A minibinder against ribosomal RNA large subunit methyltransferase H

Target, ribosomal RNA large subunit methyltransferase H from Eubacteriales: MTSVTIIHVGDFKEKYFKDAENEYIKRLKAFCDYKTICIKEESAFGEDSEKLIKKALEKEATAIRAAIPKQAVKIAMCIEGKQLSSTKFADLFKAESRPICFIIGSSFGLDENLKKECDVRLSMSEMTFPHMLARVMLAEQVYRAFAINTGKKYHK
Starting binder, 65 residues: SNSNEFASREEVERLLEALLEAAKKKGDKEMLEFARSAMKYLRKGGKFTKAEFRVMELILEFFSQ

The predicted pose of the binder on its target:
Amino acid sequence: MTSVTIIHVGDFKEKYFKDAENEYIKRLKAFCDYKTICIKEESAFGEDSEKLIKKALEKEATAIRAAIPKQAVKIAMCIEGKQLSSTKFADLFKAESRPICFIIGSSFGLDENLKKECDVRLSMSEMTFPHMLARVMLAEQVYRAFAINTGKKYHK
Amino acid sequence: SNSNEFASREEVERLLEALLEAAKKKGDKEMLEFARSAMKYLRKGGKFTKAEFRVMELILEFFSQ
């Protein structure tokens, strides 16, 4: 069974995001081991916010690296990443025997060196979604990918 | 391909208006900011896929509980 891990910085503040994500996680149980790993969001407030943001992202990246499954395909979710059609996104799961690991940063994004270490940089949209909404949208896209690859009519 | 599966502009506008009102009532500043930004994007000719629309629709349903 395919392993899919979502590493995300910060957790849901509101129940309605968790409830929405759970609707897709339930459906995903038929296709893969889908799990989430929460990384503590580091504080970046202070007089030199750019420098503090950089340090916060570096500290988060250290924790992220420790959480990445061994030999996983690493996919950074970031605004500068490639946008893929649902069918091309589904191709990421075809004939892939390695664990697949998606990484979602905080509202400040991800450390640049961490992104360079990933195998793929992906973007969901030209529109920037709040990271909590992006997490739910990613769960839906993963479900859609498996539906496409198994011939289910969810994708239409 | 997914290229032709956009939600209608009118449907998205109604959904975003509802999302904005729900975010105001719940005091969710991040979602309020998103709803305003998304409305601006839509008015500049931006599009949302049916998948994105469905996720936002699902979120709105749980807002109402």
């Amino acid at each position: 069974m395919t392993s899919v891990t979502i590493i995300h910085v910060g957790d849901f503040k509101e129940k309605y995001f968790k409830d929405a994500e759970n609707e897709y996680i339930k459906r995903l149980k038929a296709f893969c081991d889908y799990k989430t790993i929460c990384i503590k969001e580091e504080s970046a407030f202070g007089e030199d916010s750019e420098k503090l943001i950089k340090k916060a992202l570096e500290k988060e990246a250290t924790a992220i690296r420790a959480a990445i499954p061994k030999q996983a395909v690493k996919i950074a979710m970031c605004i500068e990443g490639k946008q893929l059609s649902s069918t091309k996104f589904a191709d990421l799961f075809k004939a892939e025997s390695r664990p697949i690991c998606f990484i979602i940063g905080s509202s400040f994004g991800l450390d640049e060196n961490l992104k360079k270490e990933c195998d793929v940089r992906l973007s969901m949209s030209e529109m920037t979604f709040p990271h909590m909404l992006a997490r739910v949208m990613l769960a839906e896209q993963v479900y859609r990918a498996f539906a496409i690859n198994t011939g289910k009519k969810y994708h239409k | 391909s997914n290229s032709n599966e956009f939600a209608s502009r009118e449907e998205v506008e109604r959904l975003l208006e509802a999302l904005l009102e729900a975010a105001k009532k719940k005091g969710d500043k991040e979602m309020l900011e998103f709803a305003r930004s998304a409305m601006k994007y839509l008015r500049k000719g931006g599009k949302f896929t049916k998948a994105e629309f469905r996720v936002m629709e699902l979120i709105l349903e749980f807002f109402s509980q």

Where does the binder sit? It covers a patch of the target built from several helices and the loops between them. The target's F17, M127, F129, P130, L133, V136 and M137 give it a greasy middle. Y16, D19, A20, E23 and Y24 line one side, with acidic D19 and E23 among them, and E140, Q141 and R144 add polar and charged groups. The binder answers with its second and third helices: F34 and Y41 on helix 2 and V55, L58, I59 and F62 on helix 3 make much of the contact, while D28 reaches in from a loop.

How far can the outcomes be trusted? Every structure and every verdict here is computed, not measured, and may be mistaken. Each trial alters the best design so far, which is replaced only when a trial is judged more likely to bind.

What happens in trial 1, when F34Y and Y41F are made together on helix 2? The binder's F34 lies against the target's M127, F129, P130 and L133, while Y41 hydrogen-bonds to E126 and rests on M127. The result is less likely to bind, by the model, so the starting design stays. Y34 loses M127, and F41 keeps M127 but not the hydrogen bond. Perhaps a hydroxyl among greasy residues and a lost polar contact both cost something; the pair can't be separated.

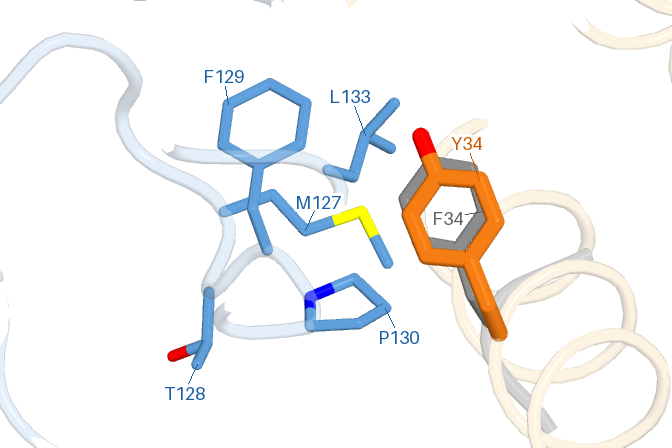
Close-up of F34Y, with the old side chain gray, the new one orange and the target's M127, T128, F129, P130 and L133 blue. Only one of the repeated predictions is pictured each time, with dashes for its possible hydrogen bonds; the text goes by what most predictions agree on, which may be fewer bonds.

Does the binder need its acids at positions 30 and 52? Trial 2 makes E30H on helix 2, where E30 touches the target's P130, and E52N on helix 3, where E52 touches F129 and M137. By the model, the new version is about as likely to bind as before, and the best design so far is unchanged. H30 has no lasting contact, but N52 keeps both of its neighbors. Asparagine is close to glutamate in size, which may be why it fits the same place.

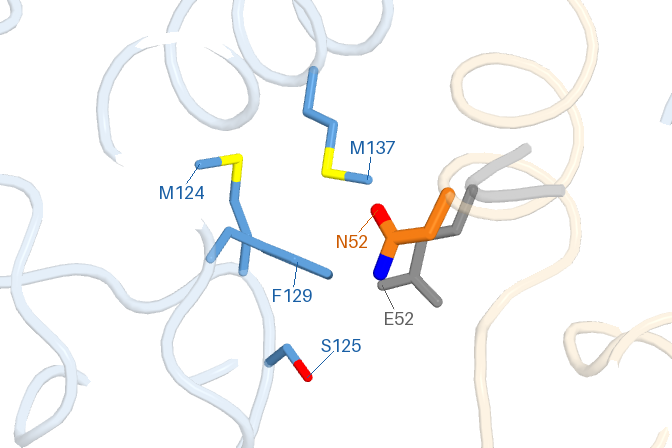
Close-up of E52N with the target's M124, S125, F129 and M137.

What if the same region turns greasy? Trial 3 combines D28V, in the loop before helix 2, with E30F. D28 hydrogen-bonds to the target's Y16, and E30 touches P130. This one is far less likely to bind, by the model, and is dropped. F30 gains F17 and M132 alongside P130, yet V28 has only a marginal contact with Y16. Valine cannot make the side-chain hydrogen bond that aspartate did, a loss the added ring may not repay.

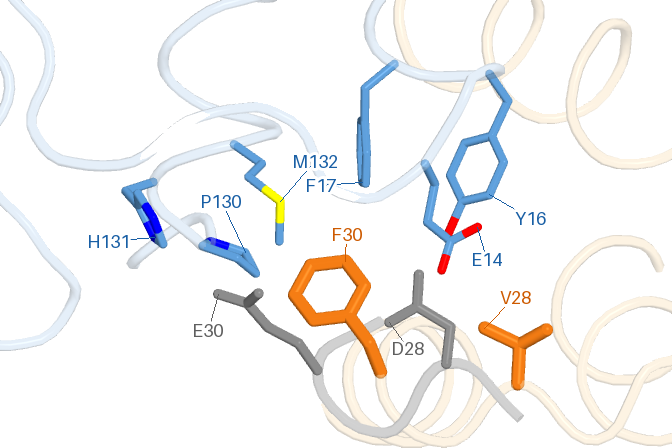
Close-up of E30F and D28V with the target's E14, Y16, F17, P130, H131 and M132.

Would a positive charge serve better at position 52? Trial 4 pairs E52R with E30Q, replacing the acid beside the target's F129 and M137 and the one at P130. The model makes the design less likely to bind, so the best design so far stands. R52 keeps both neighbors and adds a hydrogen bond to the backbone of M124, while Q30 moves to M132. The contacts don't explain the drop.

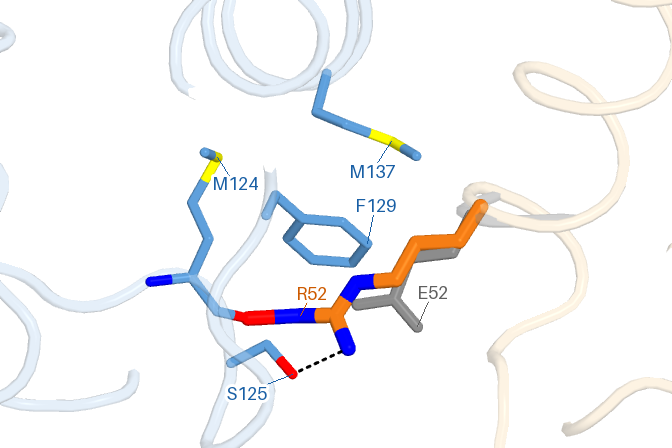
Close-up of E52R with the target's M124, S125, F129 and M137.

Is there room for more bulk on helix 3? Trial 5 makes L58F and F62Y. L58 nestles among the target's A20, E23 and Y24, and F62 covers Y16, D19, A20 and E23. By the model, binding becomes far less likely, and neither substitution is kept. F58 holds only A20, and Y62 only Y16 and D19. The larger ring at 58 may fit poorly, though F62Y could share the blame.

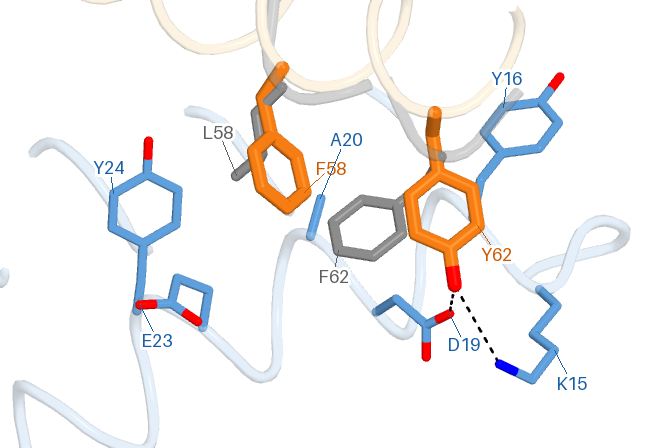
Close-up of F62Y and L58F with the target's K15, Y16, D19, A20, E23 and Y24.

What about bulk one turn earlier? Trial 6 makes V55F, where V55 meets the target's Y24, V136, M137 and E140, together with F63M, where F63 meets Y16. The outcome is a design less likely to bind, by the model, and it is set aside. F55 picks up F129 and L133 but gives up Y24 and E140, and M63 still reaches Y16. The bigger ring may disturb its surroundings, since L58 also loses A20.

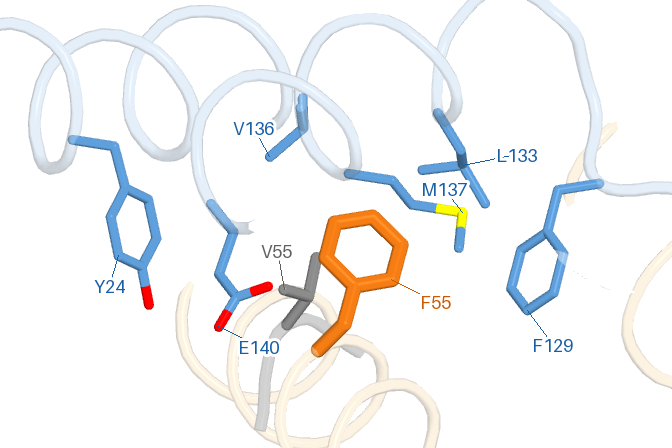
Close-up of V55F with the target's Y24, F129, L133, V136, M137 and E140.

Does L58F fare differently with another partner? Trial 7 joins it to M31V on helix 2. M31 touches the target's F17, and L58 again starts against A20, E23 and Y24. Once more the design is far less likely to bind, by the model, and the best design so far remains. V31 keeps F17, while F58 keeps E23 and Y24 but loses A20. Ring size at 58 is again a plausible cause, though M31V is not cleared.

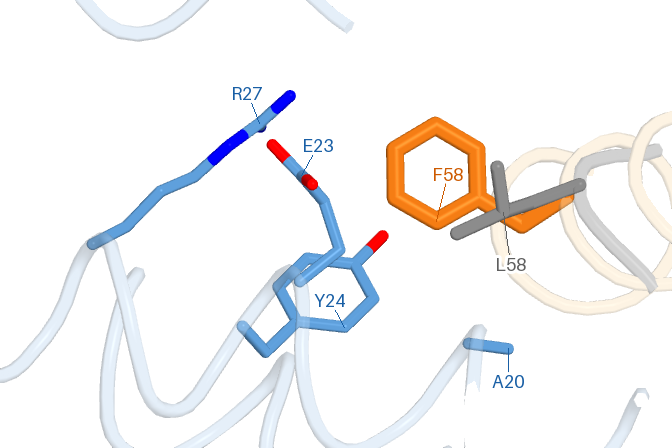
Close-up of L58F with the target's A20, E23, Y24 and R27.

Can position 41 do without a ring? Trial 8 repeats F34Y but pairs it with Y41V, taking away the residue that hydrogen-bonds to the target's E126 and covers M127. Far less likely to bind, says the model, and nothing carries forward. V41 touches T128 instead, and Y34 again lacks M127. Trial 1 had the same F34Y and fell less far with F41, so beside Y34 valine looks the poorer choice at 41, probably because it is small.

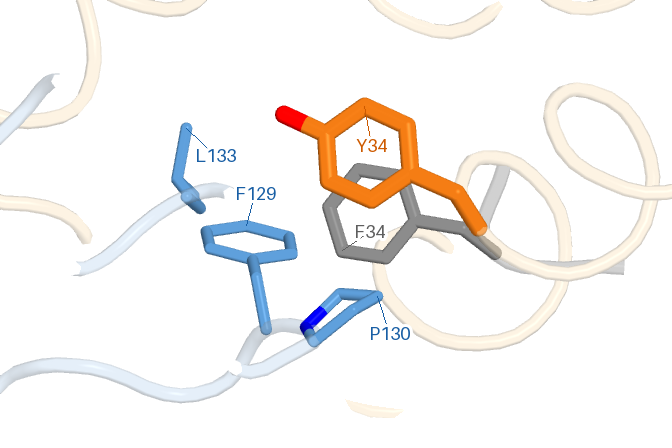
Close-up of F34Y, with the old binder laid onto the new pose, and the target's F129, P130 and L133.

What does a small polar residue do near the target's R144? Trial 9 makes A51S and E52N, side by side on helix 3. A51 has only marginal contact with E140, Q141 and R144, and E52 touches F129 and M137. This design is more likely to bind, by the model, and becomes the best design so far, carrying S51 and N52. S51 hydrogen-bonds to E140 and Q141 and rests on R144, while N52 keeps its neighbors. A hydroxyl suits such polar company. E52N brought no gain beside E30H, which hints at S51 without proving it.

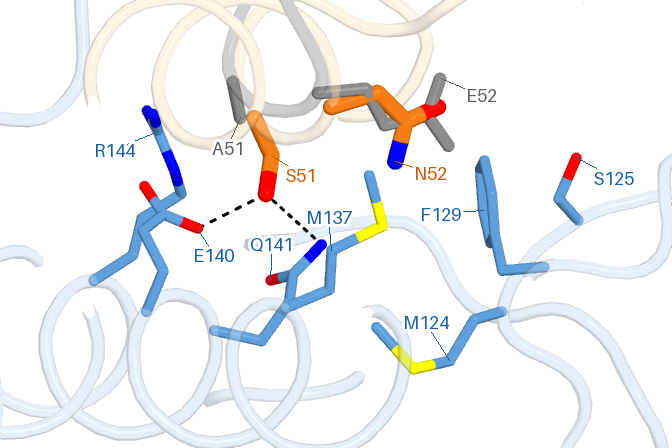
Close-up of E52N and A51S with the target's M124, S125, F129, M137, E140, Q141 and R144.

Do two conservative swaps matter? Trial 10 makes A38V on helix 2, where A38 touches the target's M127, and R54K on helix 3, where R54 is only marginally near Y24, E140, R144 and Y154. Binding is about as likely as before, by the model, so the best design so far is kept. The pose shifts: V38 just grazes P130, K54 finds no lasting contact, and F34 loses M127 and F129. E30 gains a hydrogen bond to the backbone of K13, which may offset part of the loss.

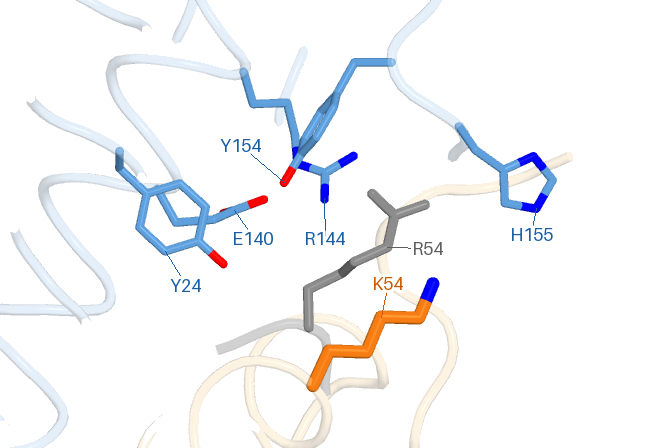
Close-up of R54K with the target's Y24, E140, R144, Y154 and H155.

How much does the ring of F34 matter? Trial 11 makes F34V, removing the ring that meets the target's M127, F129, P130 and L133, along with S1D at the binder's first residue, where S1 has no steady contact. The model sees no real difference in the likelihood of binding, and the substitutions are not kept. V34 touches only P130, and D1 is at most near S85. Why so large a loss of contact costs so little is not clear from the contacts.

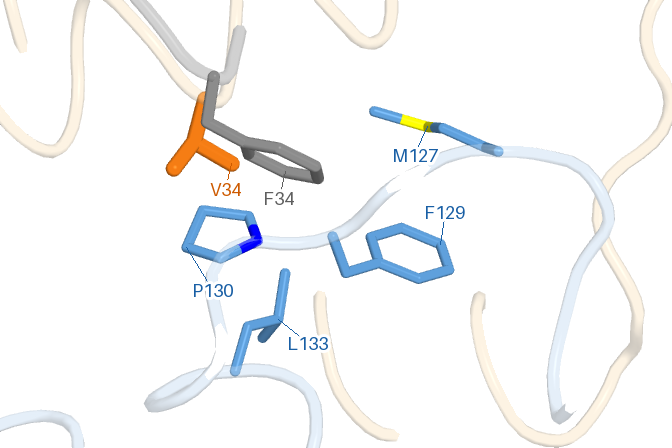
Close-up of F34V with the target's M127, F129, P130 and L133.

What if the end of helix 3 gives up its two aromatic rings? Trial 12 makes F62K and F63M. F62 lies over the target's Y16, D19, A20 and E23, and F63 against Y16. The design comes out more likely to bind, by the model, and K62 and M63 join S51 and N52 in the best design so far. K62 keeps all four neighbors and forms a salt bridge with E23, while M63 stays on Y16. A positive charge suits this acidic spot, though the two substitutions came together.

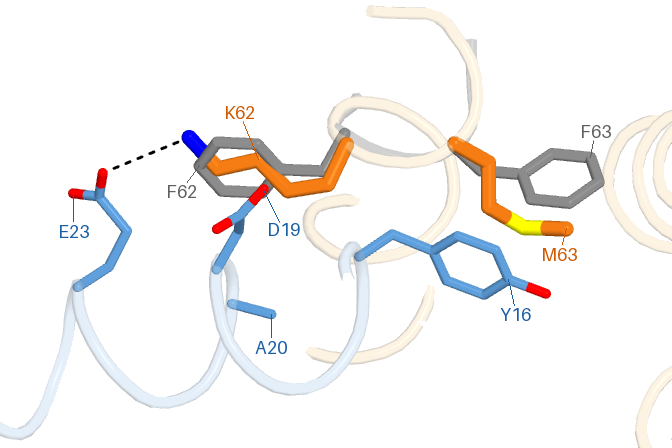
Close-up of F62K and F63M with the target's Y16, D19, A20 and E23.

Does Y41 still need its hydroxyl? Trial 13 makes Y41F, where Y41 now only rests on the target's E126 and M127, and N52Q, where N52 touches M137. The likelihood of binding is level with the best design so far, by the model, which therefore stays. F41 keeps both contacts. Q52 adds F129 and a hydrogen bond to the backbone of M124, but S51 loses its bond to E140. With no hydrogen bond at stake, the hydroxyl at 41 may matter little.

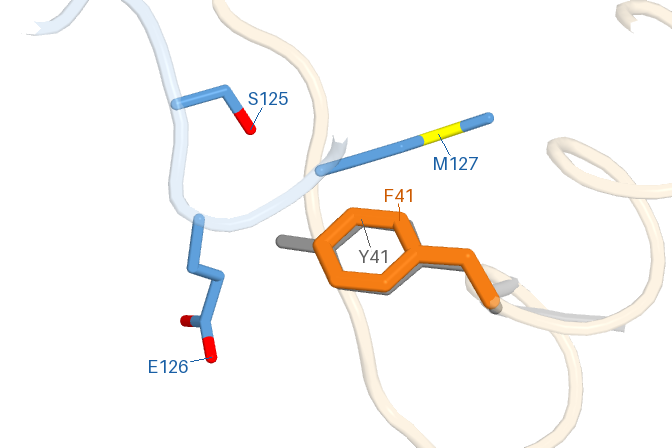
Close-up of Y41F with the target's S125, E126 and M127.

Can the ring return at position 63? Trial 14 makes M63F, where M63 touches the target's Y16, and K50A at the start of helix 3, where K50 has no steady contact. The design becomes far less likely to bind, by the model, and is rejected. F63 still meets Y16, and A50 is only marginally near R144. These contacts don't account for so large a fall, and either substitution could be behind it.

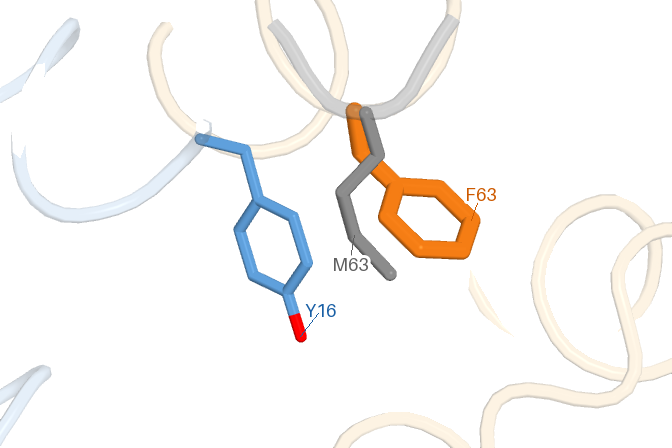
Close-up of M63F with the target's Y16.

Must position 62 be charged? Trial 15 makes K62Y, replacing the lysine that touches the target's Y16, D19, A20 and E23 and bridges to E23, and S3Y near the binder's start, where S3 hydrogen-bonds to S85. The model rates binding about equally likely, and K62 and S3 remain. Y62 keeps all four neighbors and hydrogen-bonds to E23; Y3 lies against S86 and I148. That polar link to E23 may make up for the missing charge.

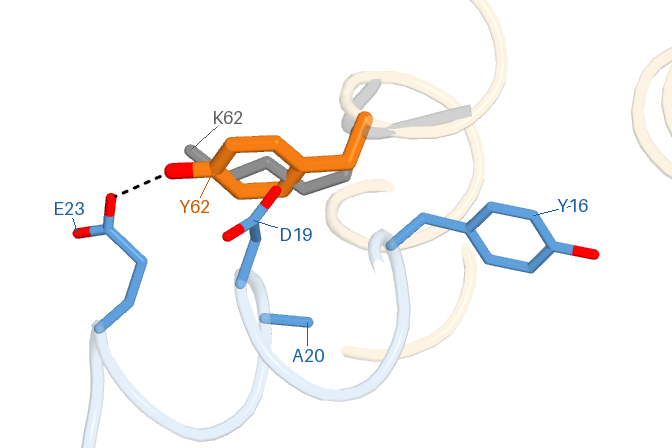
Close-up of K62Y with the target's Y16, D19, A20 and E23.

Is arginine as good as lysine there? Trial 16 makes K62R, at the same salt bridge to the target's E23, and S37D on helix 2, where S37 is only marginally near M127. Again the design is about as likely to bind, by the model, and the best design so far is unchanged. R62 keeps the salt bridge, Y16 and D19 but loses A20, and D37 is no closer to M127. The shared positive charge probably explains the similar result.

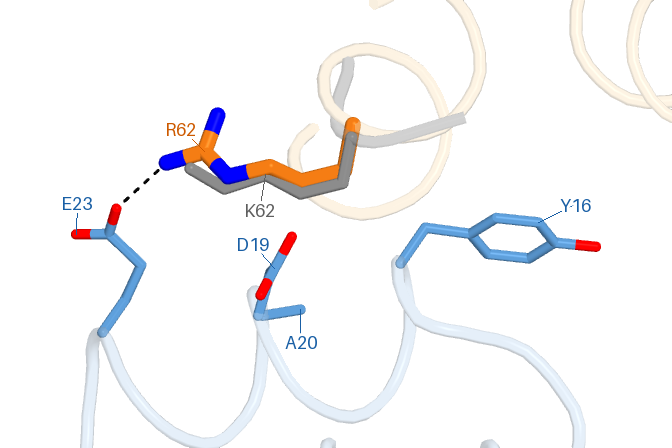
Close-up of K62R with the target's Y16, D19, A20 and E23.

Which design is best overall? It is the one from trial 12, with A51S, E52N, F62K and F63M. It is far more likely to bind than the starting design, by the model, which is also confident of the predicted interface.

Final binder: SNSNEFASREEVERLLEALLEAAKKKGDKEMLEFARSAMKYLRKGGKFTKSNFRVMELILEKMSQ

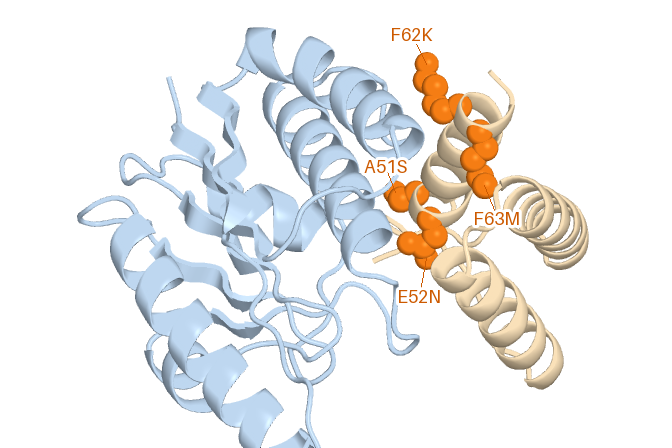
The whole final complex, target pale blue and binder pale orange, with the side chains that differ from the start as orange spheres.

What does this target want from a binder? The predictions favor helix 3 as the main support. Leucine at 58 suits the space by A20, E23 and Y24, and both trials with phenylalanine there fell far, though each had a partner. Valine at 55 is the safer choice over phenylalanine, with the same caution. At 62, beside D19 and E23, lysine, arginine and tyrosine all serve, each with a polar link to E23. At 51, a small hydroxyl residue suits E140, Q141 and R144. At 52, asparagine or glutamine holds up, while arginine came with a loss.

On helix 2, position 41 favors an aromatic ring over M127, and valine looks poor. Position 34 faces a greasy patch where tyrosine appears only in weaker designs, yet valine cost little. Keeping D28 and its hydrogen bond to Y16 seems prudent, since the one trial without it fell far, though E30F was changed too. The broader lesson is to match polar groups to the target's polar rim, and not to assume that a bigger side chain or one more contact means better binding.